User: Which surface does this antibody Fv cover on its target, a putative restriction endonuclease domain-containing protein from Cyanobacteriota?

Target: MGNTYTTGFPQHINMSFFLRLPWPEGEPHAYCSHESAEYLADLLGKRAAIRQAKPITLPNDSEPEPDIAIVQRLGREYREHHPYPENIFWLIEYANSSLEKDLERKSKIYAEAGILEYWVVNLKKLHLVVFREILDGEYATKLTLTAGTIQPLAFPDISIAVEQIINS

Starting design: VH: EVQLVESGGGLVQPGGSLRLSCAASGFTADNSIAHWVRQAPGKGLEWVASIVLSTGTTYYADSVKGRFTISADTSKNTAYLQMNSLRAEDTAVYYCARIDLEDSGIVFEGFDYWGQGTLVTVSS VL: DIQMTQSPSSLSASVGDRVTITCRASQSINNYLAWYQQKPGKAPKLLIYSASTLQSGVPSRFSGSRSGTDFTLTISSLQPEDFATYYCQQNYLGPTWYTFGQGTKVEIK

Modelled complex:
Amino acid sequence: MGNTYTTGFPQHINMSFFLRLPWPEGEPHAYCSHESAEYLADLLGKRAAIRQAKPITLPNDSEPEPDIAIVQRLGREYREHHPYPENIFWLIEYANSSLEKDLERKSKIYAEAGILEYWVVNLKKLHLVVFREILDGEYATKLTLTAGTIQPLAFPDISIAVEQIINS
Amino acid sequence: EVQLVESGGGLVQPGGSLRLSCAASGFTADNSIAHWVRQAPGKGLEWVASIVLSTGTTYYADSVKGRFTISADTSKNTAYLQMNSLRAEDTAVYYCARIDLEDSGIVFEGFDYWGQGTLVTVSS
Amino acid sequence: DIQMTQSPSSLSASVGDRVTITCRASQSINNYLAWYQQKPGKAPKLLIYSASTLQSGVPSRFSGSRSGTDFTLTISSLQPEDFATYYCQQNYLGPTWYTFGQGTKVEIK
Repeated sequence: MGNTYTTGFPQHINMSFFLRLPWPEGEPHAYCSHESAEYLADLLGKRAAIRQAKPITLPNDSEPEPDIAIVQRLGREYREHHPYPENIFWLIEYANSSLEKDLERKSKIYAEAGILEYWVVNLKKLHLVVFREILDGEYATKLTLTAGTIQPLAFPDISIAVEQIINS
Repeated sequence: EVQLVESGGGLVQPGGSLRLSCAASGFTADNSIAHWVRQAPGKGLEWVASIVLSTGTTYYADSVKGRFTISADTSKNTAYLQMNSLRAEDTAVYYCARIDLEDSGIVFEGFDYWGQGTLVTVSS
Repeated sequence: DIQMTQSPSSLSASVGDRVTITCRASQSINNYLAWYQQKPGKAPKLLIYSASTLQSGVPSRFSGSRSGTDFTLTISSLQPEDFATYYCQQNYLGPTWYTFGQGTKVEIK
């Protein structure tokens, strides 16, 4: 336990920081999530803040950590609280086929919490599932996309290339 | 200053067609959403249709789907509502409205610009 | 569909009165609610967005609040120019769908 990691790791210089170099192929999940976040940050500019693997706060006080949360740019206010549903434009989760059903079931939690839009990316099947339009605590619209563009509900003027999200 | 001016209203028989126009001035970006909202005489407001000017994406209320078509010519800064198969219940003042996404950045802040409306009367 | 139910349908009040108008959504819409004022023969005017944020140029006697799915527009001291019909609007499903309440007519005694 020399350089103690907090669950067996030392709290040194981001022990969760795994040198990208030791894993040249990296997890497809971590790589694609990072590339998507950079792409979205370039498209959205100052109109939104991009949070990666950071907590959000739901009405039941649970604090999930979605892979990407696109939120209002509130700056230092997020030192006082995590984003609430009204601060969140949409969420993105990345999965392979074995996790996709679990993340799609999670859509009910996000719809009940009032998260307007939720995306699930399947990295093996290379498709994007989009949940939006909350009616009666459930997303009334589910799209499955493999190509083309999509506009998030909050930014209908921004065309996001589906391939940039699913095939980085 | 933004101004929205509707035109094209008038009297038409059931089953007929009209095309409404909404000319915008003081609006320089095609980064906005144009809306049509109608108000039957003595009644409340009813959203009809929307178009995202930059993408051409359109949305319609169920009451008008298949009969009305919203479109825009961004070079003329003008939105249109083609109304076909008109019915008596389509009688209303038709307002155009805009959300300017350059200013607000998001769609959730309500309709901040409105025209003065144009009357459409559908009577047999 | 999201239904927006306003109450009352109409009211009469005197100058200086505190006036309260309510709007109930048929489901949670977070704070994605706008209030509009419409004077006779005129277009609607946006007063409040995001449930409680005053639009620029709107007098501070107007305020909005939320309790769950119940939203309230308050005019703290009614003025003669506040004679109008008031509408709430959900934009929770925007840009794909919008719903207005049926309106509340405020008459000055």

Model: It covers a patch made mostly of loops, where hydrophobic F89, L116, I134 and L153 through P156 lie alongside acidic E133 and D157. Antibody residues are marked heavy or light, and each chain is numbered sequentially. All structures and effects here are a model's predictions, plausible but untested by experiment.

User: Is light Q27→D expected to keep, gain or lose binding?

Model: It is expected to lose a great deal. Light Q27, in CDR-L1, hydrogen bonds to the backbone of target I134 and D136, and with aspartate the model cannot place the antibody reliably. Aspartate is shorter, lacks the amide donor and brings a negative charge near target D136, any of which could be responsible.

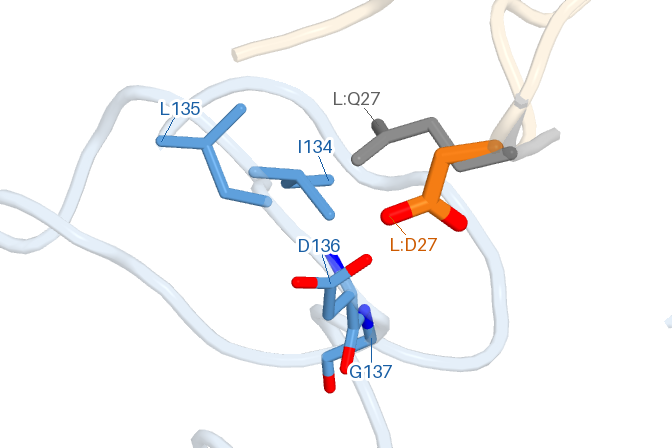
Light Q27→D beside target I134 and D136, with the old side chain gray, the new one orange and the target blue. In every panel, a dashed line is a polar contact in that particular model; the text counts only contacts that most of the models share.

User: What does heavy F108→M do to binding?

Model: Decline, and a steep one is predicted. Heavy F108, in CDR-H3, rests against target L116 and A154, while the methionine variant has no dependable binding mode. Both are hydrophobic, so the ring's broad, rigid shape probably matters.

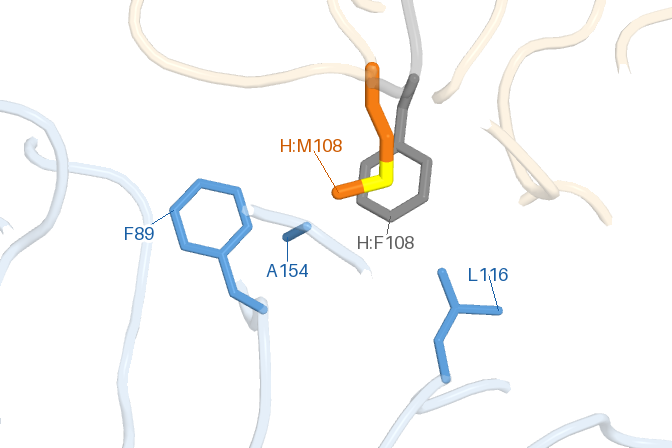
Heavy F108→M near target F89, L116 and A154.

User: Does heavy F108→M/light L93→G strengthen binding?

Model: No, predicted binding gets much weaker. This step removes both the ring against target L116 and A154 and the CDR-L3 leucine against target E133, leaving the complex uncertain. The methionine alone is already very damaging, so the glycine's effect cannot be read.

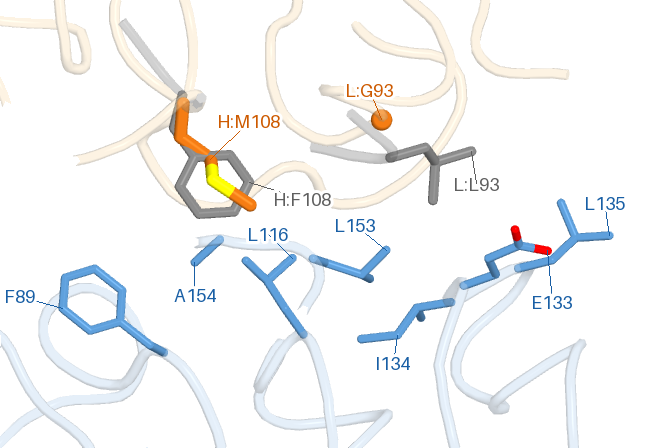
Heavy F108→M/light L93→G among target L116, E133 and A154.

User: Is heavy I33→G an improvement or a regression over the working design?

Model: A large regression in modelled binding. Heavy I33, in CDR-H1, touches target P156, and no clear docking emerges without it. Glycine offers no side chain to cover the proline ring and may also loosen the antibody loop.

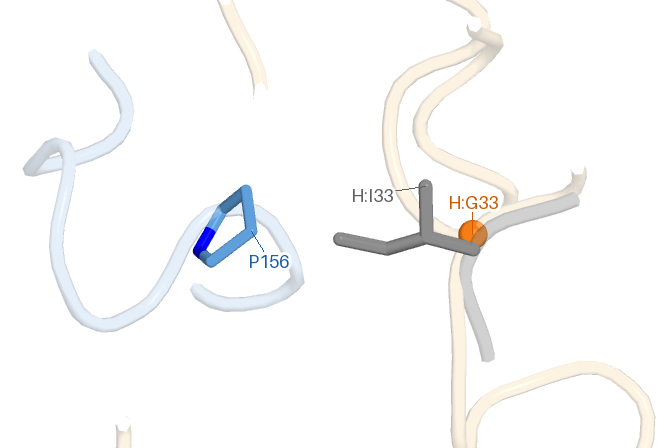
Heavy I33→G next to target P156.

User: Should I prioritize heavy V107→E/light N30→D?

Model: No, computed binding falls sharply. Heavy V107 lies against target P156, and light N30 hydrogen bonds to the backbone of target G114. The variant's placement is unreliable. Glutamate may bury a charge on a nonpolar surface, and aspartate gives up a hydrogen bond donor, but this step cannot separate the two.

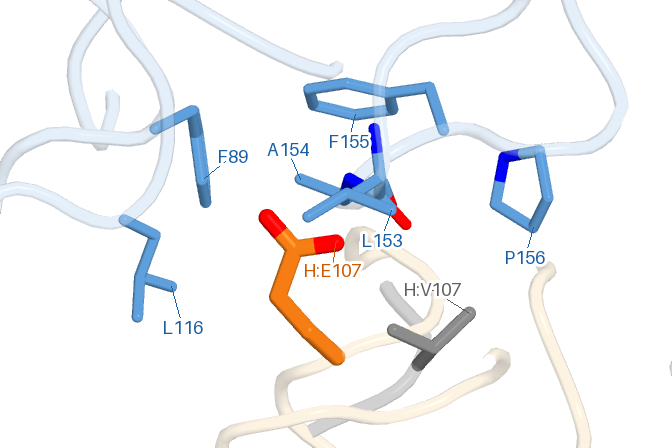
Heavy V107→E facing target A154, F155 and P156.

User: Would light Y92→F make the binder better?

Model: Probably, yes, by a wide predicted margin. Either ring at this CDR-L3 position sits against target L116 and I134, and elsewhere heavy T55 loses contact with target Q151, so the contacts do not explain the gain. Possibly the tyrosine hydroxyl is costly to bury in this hydrophobic spot. The change enters the working design.

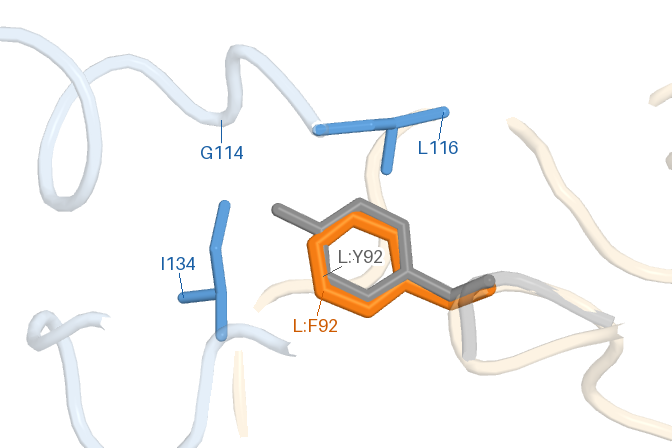
Light Y92→F beside target G114, L116 and I134.

User: Should heavy N31→D/light N30→D keep, gain or lose binding?

Model: It is predicted to lose heavily. In the working design, heavy N31 hydrogen bonds to target D157, and light N30 to the backbone of target G114. With both amides turned into acids, no trustworthy complex appears. Repulsion from target D157 and E86 is a plausible cause, though neither change is tested alone.

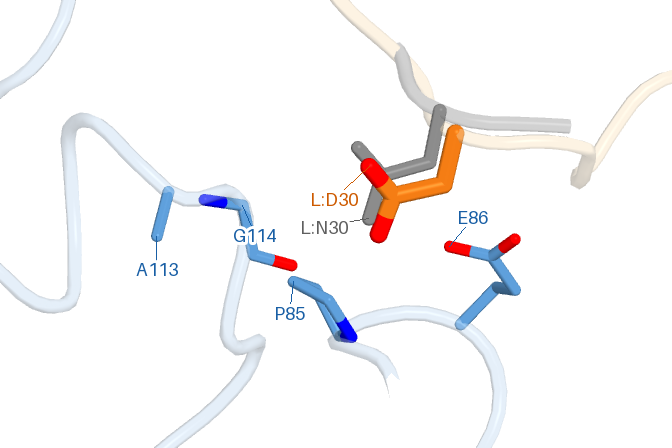
Light N30→D near target P85, E86 and G114.

User: Give me a verdict on the effect of heavy I106→P/light N30→L.

Model: Improvement, as modelled. Light L30 trades the hydrogen bond to target G114 for packing against P85, E86 and G114. Heavy P106 touches target F89 as isoleucine does, while heavy V107 loses a contact with target A154. Leucine may cover more surface and proline may stiffen CDR-H3, but the credit belongs to the pair. Both join the working design.

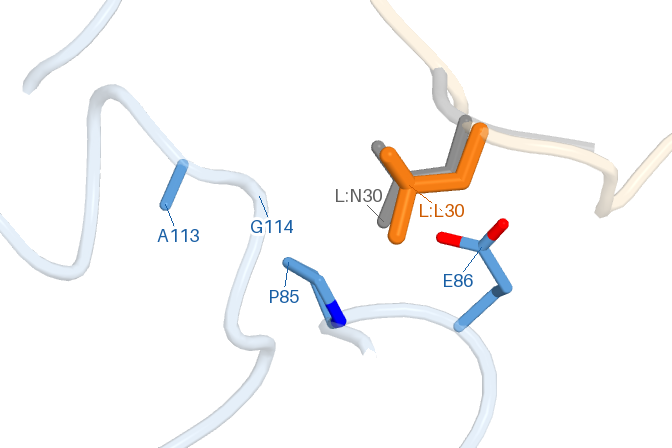
Light N30→L alongside target P85, E86 and G114.

User: Does light L93→V/light G94→Y strengthen binding?

Model: No, it is expected to become far weaker. Light L93 reaches target E133, whereas valine makes no lasting contact. Light G94 only grazes target L153, while tyrosine leans on E133 and A140. Light N31 gains contact with target E86, but light P95 leaves target P156, and the hydrogen bonds from light T96 to target E133 and heavy N31 to target D157 disappear. The pair seems to shift the wider interface.

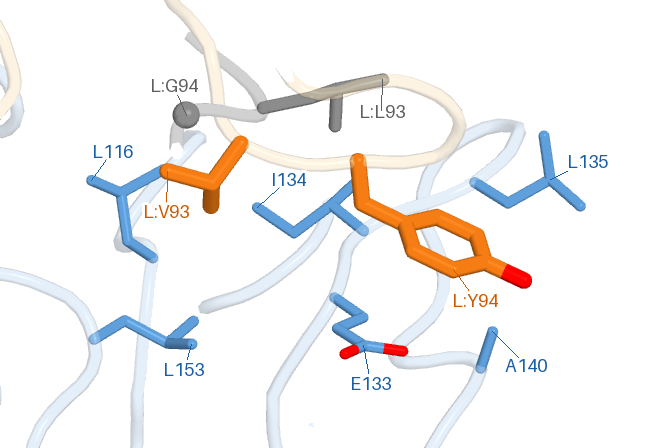
Light L93→V/light G94→Y around target E133, A140 and L153.

User: Is heavy V52→K/heavy P106→I an improvement or a regression?

Model: A severe regression, the model predicts. Heavy V52, in CDR-H2, touches target P156 and D157, and heavy P106 touches target F89. The variant finds no convincing fit. Earlier designs accommodate heavy I106, so suspicion falls on lysine, which may be too long and polar beside target P156 despite the neighboring acid.

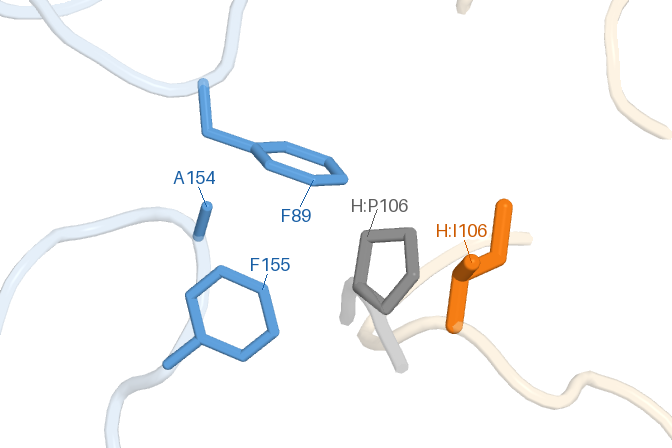
Heavy P106→I near target F89, A154 and F155.

User: Does heavy N31→H deserve priority when I choose binders to make?

Model: Not particularly, as predicted binding is about the same. Histidine keeps this CDR-H1 position's hydrogen bond to target D157 but loses the packing against it. Heavy T55, L101 and V107 pick up contacts with target Q151, P156 and A154 respectively, without net benefit. The working design keeps asparagine.

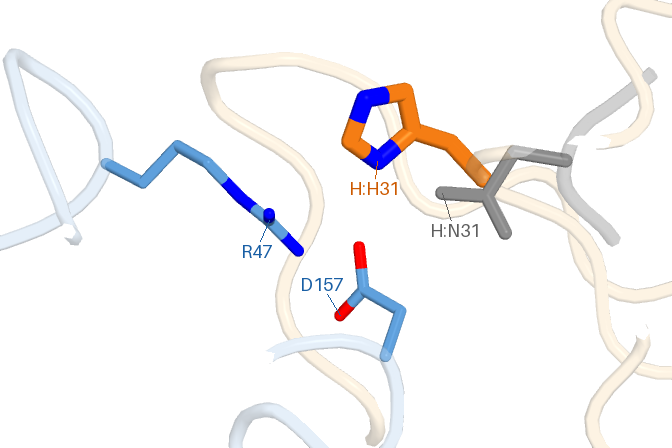
Heavy N31→H with target R47 and D157.

User: Would light F92→L make the binder better?

Model: Probably not, as it looks worse in the model. Phenylalanine spans target L116 and I134, while leucine reaches only L116. The smaller side chain apparently leaves part of this hydrophobic patch uncovered.

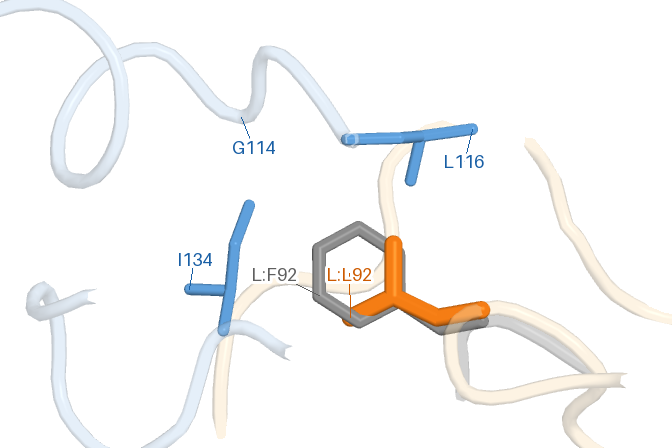
Light F92→L facing target L116 and I134.

User: Is heavy S54→R/heavy E109→Q likely to keep, gain or lose binding?

Model: A gain is predicted. Heavy S54, in CDR-H2, scarcely reaches target D157, whereas arginine lies against it, and heavy P106 adds contact with target F155. Neither heavy E109 nor Q109 touches the target consistently. Both changes make the antibody more positive, which may suit this acidic surface, but their shares are unknown. Both are carried forward.

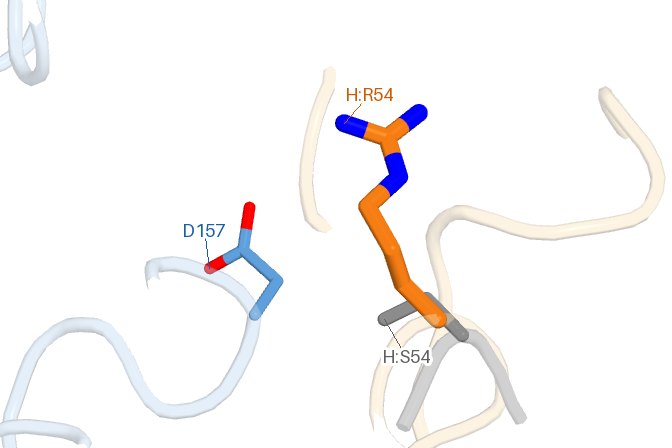
Heavy S54→R beside target D157.

User: How would you sum up heavy P106→M/light F92→V?

Model: Decline, computed to be large. Heavy P106 touches target F89, A154 and F155, but methionine keeps only F89. Light F92 touches target G114, L116 and I134, but valine keeps only L116. Light P95 also loses target P156, and light T96 its hydrogen bond to target E133. The valine echoes the earlier leucine result, though either change could contribute.

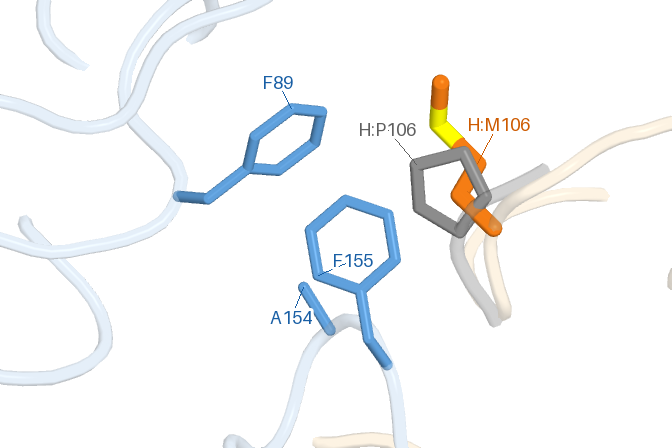
Heavy P106→M with target F89, A154 and F155.

User: Does heavy L101→W/light F92→Y strengthen binding?

Model: No, modelled binding is much weaker. Tryptophan in CDR-H3 touches target D157 as leucine does, but heavy N31 loses its hydrogen bond and packing there, perhaps through crowding. Light Y92 keeps target L116 and I134 and hydrogen bonds to the G114 backbone, while light Q27 gains contact with target L135. Despite that new bond, the earlier single change favors phenylalanine, so tryptophan cannot be assigned all the blame.

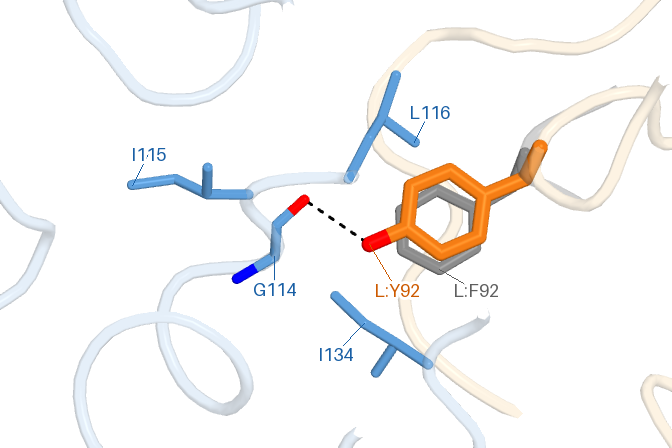
Light F92→Y near target G114, L116 and I134.

User: Which design comes out best, and what does this target want from a binder?

Model: The best carries heavy S54→R/I106→P/E109→Q and light N30→L/Y92→F. It is predicted to bind far better than the start, with a confidently modelled interface.

Final design: VH: EVQLVESGGGLVQPGGSLRLSCAASGFTADNSIAHWVRQAPGKGLEWVASIVLRTGTTYYADSVKGRFTISADTSKNTAYLQMNSLRAEDTAVYYCARIDLEDSGPVFQGFDYWGQGTLVTVSS VL: DIQMTQSPSSLSASVGDRVTITCRASQSILNYLAWYQQKPGKAPKLLIYSASTLQSGVPSRFSGSRSGTDFTLTISSLQPEDFATYYCQQNFLGPTWYTFGQGTKVEIK

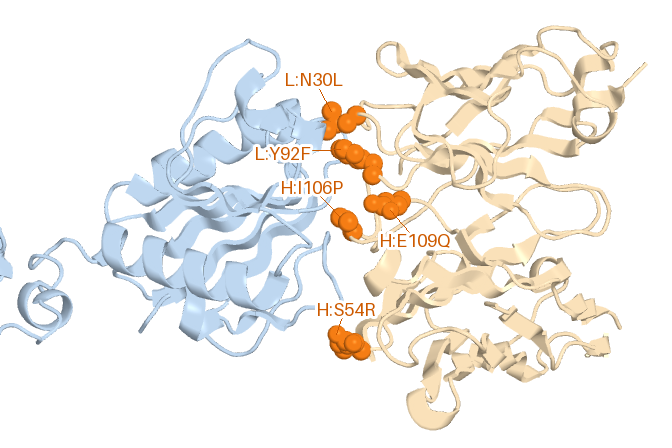
The final complex, with the target pale blue, the antibody pale orange and side chains that differ from the start as orange spheres.

The predictions favor phenylalanine at heavy 108 and light 92, together covering target F89, L116, I134 and A154. Around target P156 they favor keeping the compact hydrophobic residues heavy I33, V52 and V107. At the polar edges, they favor light Q27 against the target backbone, light T96 by target E133, and asparagine or histidine at heavy 31 to bond with target D157. Heavy P106 with light L30, and heavy R54 with Q109, are supported only as pairs.

They argue against replacing either phenylalanine with a nonaromatic side chain, restoring the hydroxyl at light 92, or stripping heavy 33 to glycine. With less certainty, since the changes are paired, they disfavor extra bulk at light 94, heavy 52 and heavy 101. Every variant that adds an acid fares much worse, so the predictions favor keeping new negative charge away from this surface.